A nanobody against a DUF3303 domain-containing protein

The surface this nanobody covers takes in part of a helix, the loop that follows it and a neighbouring strand, where acidic side chains lie among hydrophobic ones. The target is a DUF3303 domain-containing protein from Methanosarcinaceae, possibly just one domain of it. All structures and binding effects described here are predicted by computer, and none is measured in a laboratory.

Target sequence: MLFLDISTWDPAERDKVMEHFKKLEVPDGIDIINQWIDLSGNRYFVLYEAESAEAYGAFNLPWTDICIIDSVPVMEAAEFMQLLPKYK

Starting nanobody: QVQLVESGGGLVQTGDSLRLSCAASGRTDNLRVMGWFRQAPGKERELVAAIFVFFGNTYYADFAKGRFTISRDNAKNMLYLRMSSLKPEDTAVYYCAAADRIRNVYKRESYAYWGQGTQVTVSS

Folding the sequences together gives this model.
């Protein structure tokens, strides 16, 4: 399943967050497709696939004590247009 | 679309140091992770060290910690492995690897591009 996560942290925590990035561990079942840093500060965006709830948890839970994560399940727009008619 | 060429292998004695080099060419601007793997005869290919292109994070197998150093020259697209305090157990073919996606860096399946390998032999 494809997710777009928006992680936000308090400006006071920026150095701790950067230290966590240096120690990032990518678990089995996670495939990071792309990532971005907010130029206005204090946010990180990551587009990734997670194969299971366990993989999702292993990837995100280590950050939940320092960031607020808005995690959004997403689909390519063209693929969604093929899906939508099936649920009429 | 990415070519990796290793160099710097050879025959050395226990306790010696050796630097491996890997030249990356082709579509290298999309690379996200590079690493070194090794394979001894009859063994599975295993991670030695990996480095993130963006943040420069480094990852090491337990046997490499304190003895081996991975580094990258961004301007030249060169990956290095400095190996010190070499042991007969380090005898293997060493492979350069790269990926345009970030997955578990310790797994060989995470890497899409591979070099041909360079032999390192450590005599007692």
């Amino acid at each position: 399943m494809l997710f777009l996560d928006i992680s936000t942290w308090d400006p006071a925590e920026r150095d701790k967050v950067m230290e966590h990035f240096k120690k990032l561990e990518v678990p089995d079942g996670i495939d990071i497709i792309n990532q971005w840093i907010d130029l206005s500060g204090n946010r990180y965006f990551v587009l990734y696939e997670a194969e299971s709830a366990e993989a999702y948890g292993a990837f995100n839970l280590p950050w939940t004590d320092i960031c607020i994560i808005d995690s959004v399940p997403v689909m390519e727009a063209a693929e969604f247009m093929q899906l939508l008619p099936k649920y009429k | 679309q990415v070519q990796l060429v290793e160099s710097g292998g050879g025959l050395v004695q226990t306790g010696d140091s050796l630097r491996l080099s890997c030249a990356a060419s082709g579509r290298t601007d999309n690379l996200r992770v590079m690493g070194w793997f090794r394979q001894a005869p009859g063994k599975e290919r295993e991670l030695v060290a990996a480095i993130f292109v963006f943040f420069g994070n480094t990852y090491y197998a337990d046997f490499a910690k304190g003895r081996f150093t991975i580094s990258r020259d961004n301007a030249k697209n060169m990956l290095y492995l400095r190996m010190s305090s070499l042991k007969p157990e380090d005898t293997a073919v060493y492979y350069c690897a790269a990926a345009d996606r970030i997955r578990n860096v310790y797994k060989r399946e995470s890497y899409a591009y591979w070099g041909q390998g360079t032999q390192v032999t450590v005599s007692s």

Residues are numbered sequentially along each chain, without an antibody numbering scheme. The nanobody meets the target mainly through two of its binding loops, CDR2 and CDR3. Each variant is made from the template, the best design so far, and compared with it. Replacements are always in the nanobody.

What happens when Arg103 is changed to Asn? This CDR3 arginine lies against the target's Asp31 and forms a salt bridge with it.

Prediction: The variant comes out far behind, with no reliable placement on the target. Asparagine is shorter and neutral, so the likely cost is the lost charge pairing.

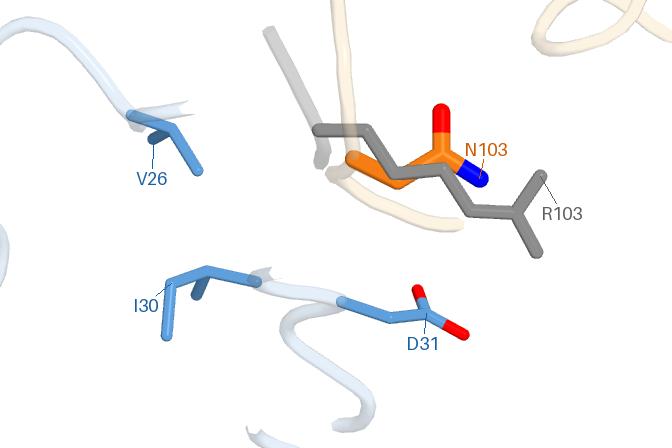
Arg103 to Asn near the target's Val26, Ile30 and Asp31, with the old side chain gray, the new one orange and target residues blue. Here and below, any dashes link polar atoms that lie close in one sampled model; the text follows the consensus of the predictions, so the two can differ.

How does Tyr59 to Phe fare? In CDR2, Tyr59 rests on the target's Leu24 and Glu25 and hydrogen-bonds to the Leu24 backbone.

Prediction: The variant comes out about level, and the template stays. Phe59 keeps the packing but loses the hydrogen bond. The nanobody's Asn57 now bonds to that backbone, while its Phe52 settles against Leu24 and its Ile102 against the target's Val26. These gains may offset the missing hydroxyl.

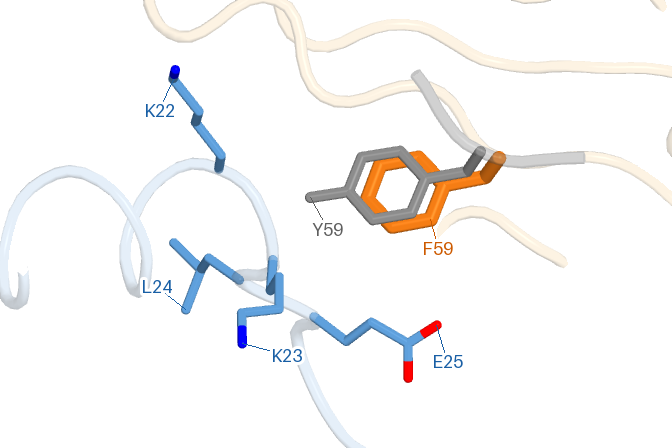
Tyr59 to Phe beside the target's Lys22, Lys23, Leu24 and Glu25.

What does Asn104 to Gln do? This CDR3 asparagine hydrogen-bonds to Asp28 in the target's loop.

Prediction: The variant falls far behind, and its position on the target becomes uncertain. Glutamine offers the same amide one carbon farther out, which suggests that the site depends on a precise fit.

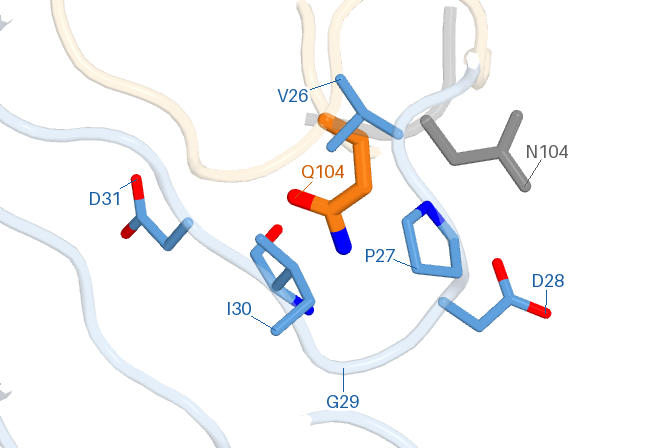
Asn104 to Gln, laid onto the template's pose, near the target's Val26, Asp28 and Asp31.

What follows from Arg101 to Ser together with Tyr106 to Phe, both in CDR3? Arg101 makes a salt bridge with the target's Asp31 and leans on Ile33, while Tyr106 only grazes the target's Glu25.

Prediction: The pair ends up far behind, without a dependable binding arrangement. Serine lacks arginine's charge and reach, making it the likelier cause, though the two effects cannot be separated.

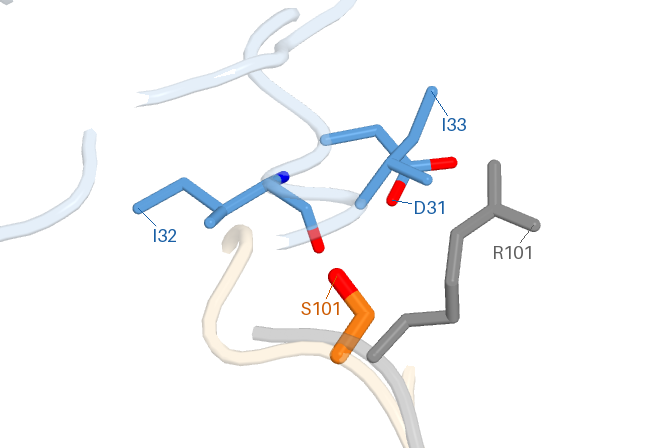
Arg101 to Ser, laid onto the template's pose, by the target's Asp31, Ile32 and Ile33.

And if Asn104 to Gly accompanies Tyr106 to Phe? The asparagine bonds to the target's Asp28, and the tyrosine brushes Glu25.

Prediction: This variant lands far behind, and no trustworthy complex emerges. Glycine removes the amide and may loosen CDR3. Phe106 could also contribute, as it is never tested alone.

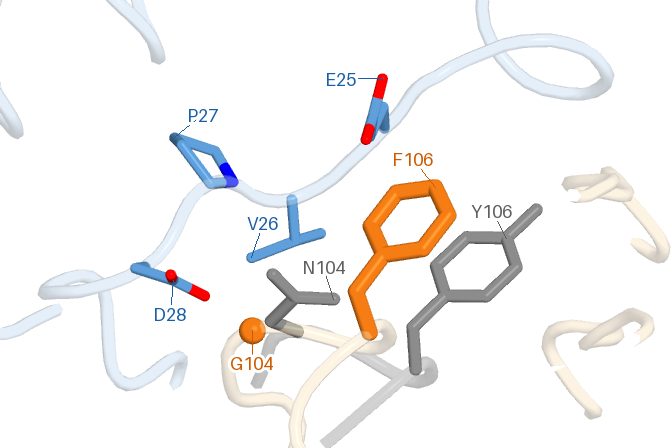
Asn104 to Gly and Tyr106 to Phe along the target's Glu25, Val26, Pro27 and Asp28.

What comes of Tyr59 to Arg with Arg103 to His? Tyr59 covers the target's Leu24 and Glu25 and bonds to the Leu24 backbone, while Arg103 pairs with Asp31.

Prediction: The result is far behind the template, with the docking unresolved. Histidine is shorter than arginine and mostly uncharged, so it probably pairs poorly with Asp31, as asparagine would. Losing the ring at 59 may add to the cost.

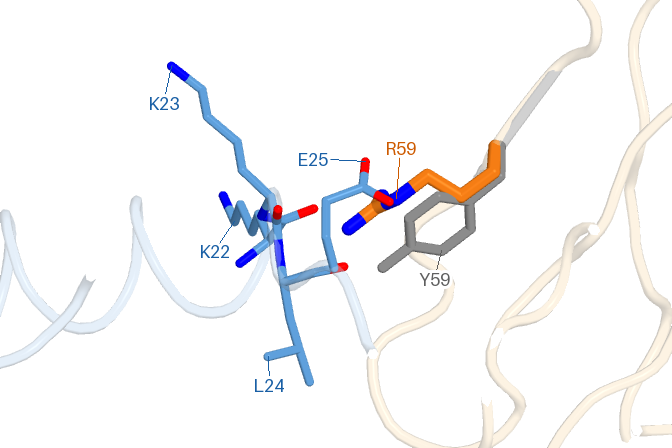
Tyr59 to Arg, laid onto the template's pose, beside the target's Lys22, Lys23, Leu24 and Glu25.

What is the effect of Arg101 to His on its own? The arginine pairs with the target's Asp31 and lies against Ile33.

Prediction: The variant trails far behind and cannot be placed with confidence. This single replacement shows that Arg101 matters, probably because a long, charged side chain can serve both target residues at once.

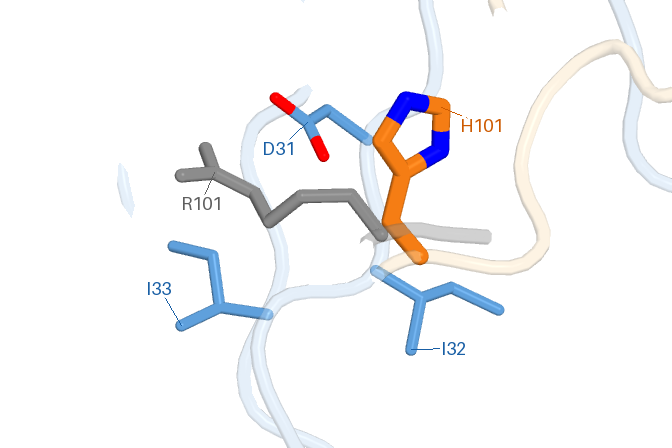
Arg101 to His, laid onto the template's pose, by the target's Asp31, Ile32 and Ile33.

How does Lys107 to Arg compare? This CDR3 lysine forms a salt bridge with the target's Asp28.

Prediction: The variant comes out ahead and becomes the template. Arg107 keeps the same salt bridge, so the contacts alone do not explain the gain. Its broad guanidinium group may meet the carboxylate more favorably.

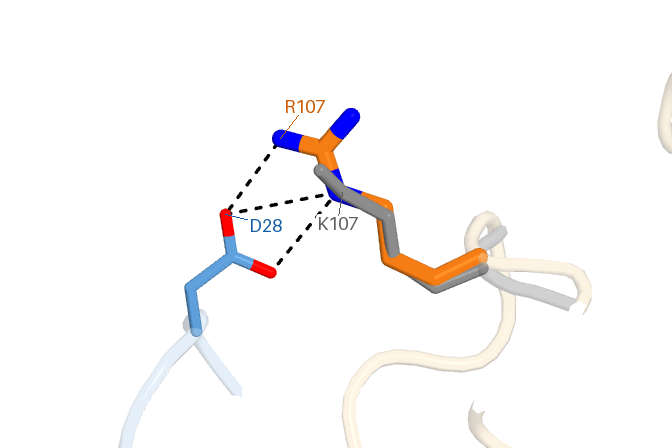
Lys107 to Arg next to the target's Asp28.

What happens with Phe52 to Trp and Ile102 to Gly? Phe52 in CDR2 hardly reaches the target's Leu24. Ile102 in CDR3 packs against the target's Ile32, and their backbones hydrogen-bond.

Prediction: Together they put the variant far behind, with no clear way of sitting on the target. Glycine gives up hydrophobic packing and tryptophan may crowd the target's loop, so either could be responsible.

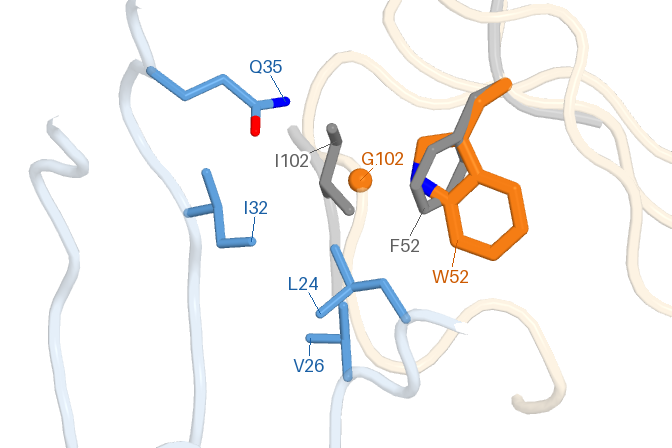
Ile102 to Gly and Phe52 to Trp, laid onto the template's pose, near the target's Leu24, Val26, Ile32 and Gln35.

What about Phe55 to Tyr with Arg101 to Trp? In this template, Phe55 of CDR2 rests on the target's Gln35, and Arg101 engages Asp31 and Ile33.

Prediction: The variant drops far behind, and the modelled complex is unreliable. Tryptophan supplies bulk but no charge for Asp31, which fits the earlier losses at 101. The share due to Tyr55 is unknown.

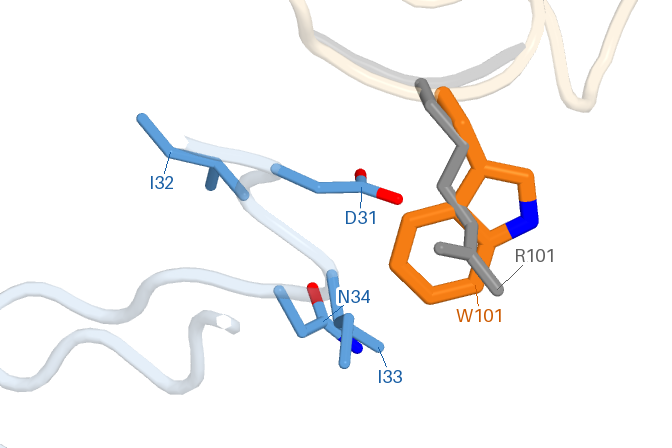
Arg101 to Trp, laid onto the template's pose, near the target's Asp31, Ile32, Ile33 and Asn34.

How do Phe55 to Tyr, Tyr59 to Leu and Ile102 to Val act together? The old residues contact the target at Gln35, at Leu24 and Glu25, and at Ile32, respectively.

Prediction: The combination comes out far behind and finds no convincing position. Leucine removes a flat ring, valine shortens a hydrophobic side chain and tyrosine adds a polar group. None can be singled out.

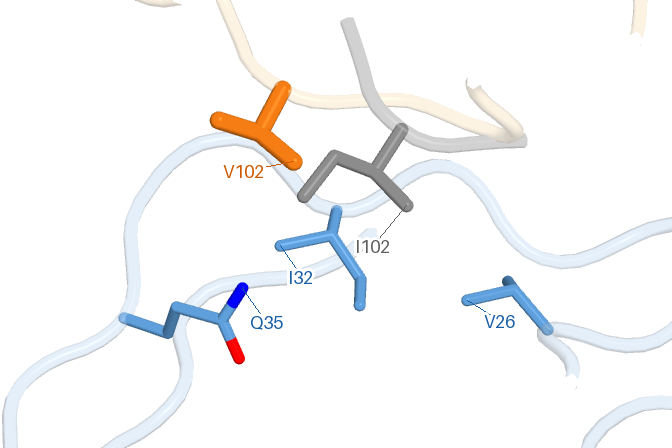
Ile102 to Val near the target's Val26, Ile32 and Gln35.

What does Ile102 to Pro do alone? The isoleucine meets the target's Ile32 through both packing and a backbone hydrogen bond.

Prediction: Far behind is where this variant lands, with its placement in doubt. Proline has no backbone NH, restricts the chain's shape and lacks isoleucine's reach, so it probably disturbs both kinds of contact with the strand.

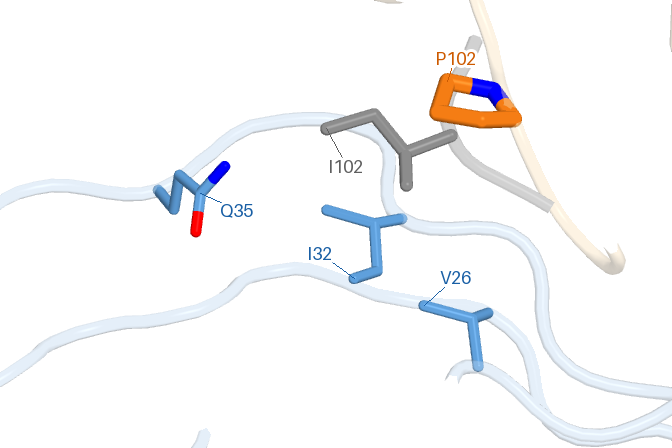
Ile102 to Pro, laid onto the template's pose, near the target's Val26, Ile32 and Gln35.

What results from Phe52 to Gly with Ile102 to Val? Phe52 skims the target's Leu24, and Ile102 sits against Ile32.

Prediction: The variant falls far behind, with no credible binding geometry. Both replacements remove hydrophobic bulk and may leave gaps. Valine can still make backbone hydrogen bonds, but without a variant testing it alone, its own effect stays unclear.

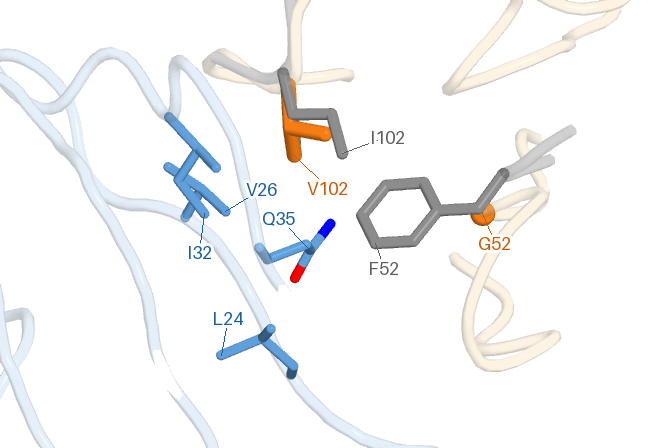
Ile102 to Val and Phe52 to Gly near the target's Leu24, Val26, Ile32 and Gln35.

How do Phe52 to Tyr and Tyr59 to Phe fare together? Phe52 makes only glancing contact with the target's Leu24, while Tyr59 bonds to its backbone and packs against it and Glu25.

Prediction: This pair comes out ahead and gives the new template. Tyr52 packs against Leu24 and hydrogen-bonds to the target's Val26 backbone, while Phe59 stays on Glu25. The nanobody's Asn57 again picks up the Leu24 backbone and its Ile102 reaches Val26, though its Phe55 leaves Gln35. Since Phe59 alone makes little difference on the starting design, the new hydroxyl at 52 is the likelier source of the gain.

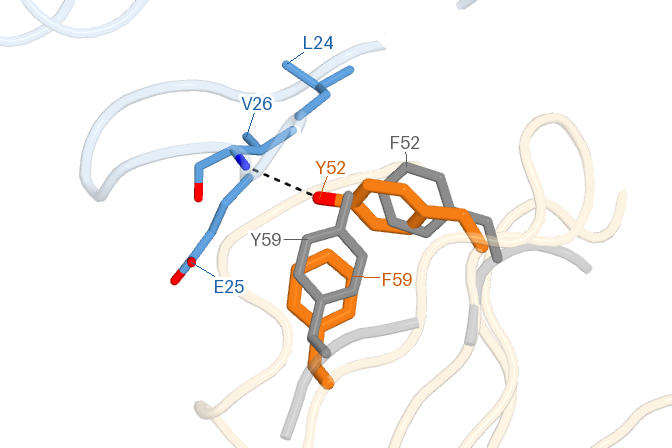
Tyr59 to Phe and Phe52 to Tyr beside the target's Leu24, Glu25 and Val26.

What follows from Arg32 to Lys with Val105 to Pro? The nanobody's Arg32, in the CDR1 loop, hydrogen-bonds to the target's Asn34. Val105 in CDR3 has no lasting target contact.

Prediction: The variant moves ahead and takes over as the template. Lys32 only lightly touches the target's Ile33 and Asn34. Pro105 and the nanobody's Tyr106 now pack against Glu25, and Tyr52 shifts its packing from Leu24 to Val26. Proline may steady CDR3 against the target's loop, but neither replacement is tested separately.

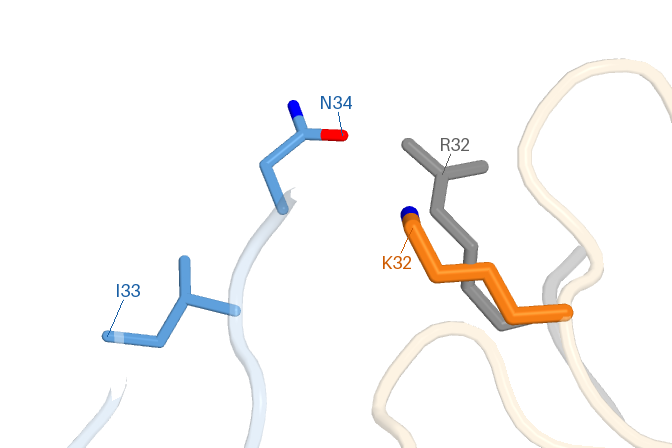
Arg32 to Lys beside the target's Ile33 and Asn34.

What is the effect of Val33 to Ser, Arg108 to Pro and Ala112 to Asp? The first lies in CDR1 and the others in CDR3, and none has a steady contact with the target.

Prediction: The three together come out ahead and are kept. The new residues have no steady target contacts either, so direct interactions do not explain the gain. An effect on loop shape is possible.

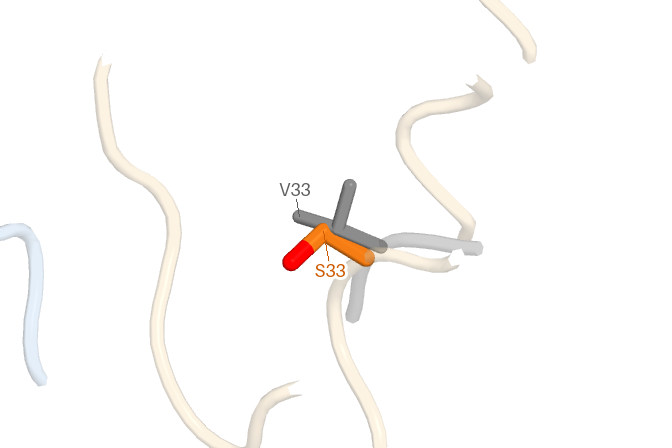
Val33 to Ser, with no target residue close enough to be drawn.

This last variant is the best overall and comes out far ahead of the starting nanobody in the prediction, with a confidently modelled interface. It carries Lys32, Ser33, Tyr52, Phe59, Pro105, Arg107, Pro108 and Asp112.

Final nanobody: QVQLVESGGGLVQTGDSLRLSCAASGRTDNLKSMGWFRQAPGKERELVAAIYVFFGNTFYADFAKGRFTISRDNAKNMLYLRMSSLKPEDTAVYYCAAADRIRNPYRPESYDYWGQGTQVTVSS

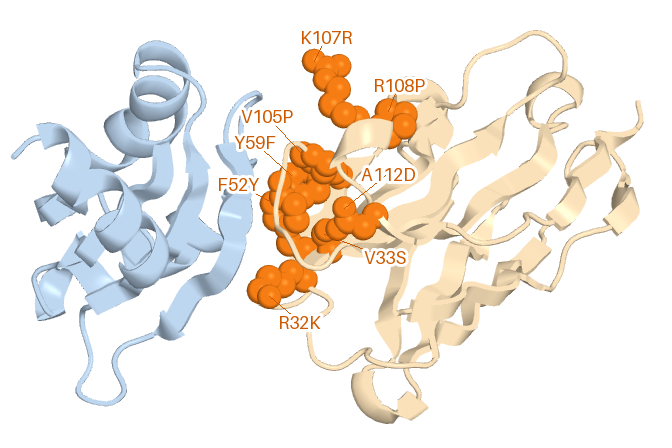
The whole final complex, with the target pale blue, the nanobody pale orange and side chains that differ from the start as orange spheres.

For this target, the predictions favor long, positive side chains facing its aspartates: Arg101 and Arg103 at Asp31, and arginine over lysine at 107 for Asp28. They also favor the short amide of Asn104 beside Asp28, and Ile102, which packs against the target's Val26 and Ile32 and pairs with the Ile32 backbone.

Along the target's helix and loop, the favored design combines rings with hydrogen bonds to exposed backbone. Tyr52 bonds to Val26, and Asn57 to Phe21, Lys22 and Leu24. Phe59 and Pro105 rest on Glu25, and position 59 appears not to need a hydroxyl. Phe54 covers the target's Ile37, Phe55 covers Phe21, and Lys32 meets Ile33 and Asn34, though none of these three positions is tested alone.

The predictions argue most clearly against giving up arginine at 101 or 103, lengthening Asn104 or placing proline at 102. Smaller side chains at 102, glycine or tryptophan at 52, tyrosine at 55, non-aromatic residues at 59, glycine at 104 and phenylalanine at 106 also deserve caution, although each fares poorly only in combination with other replacements.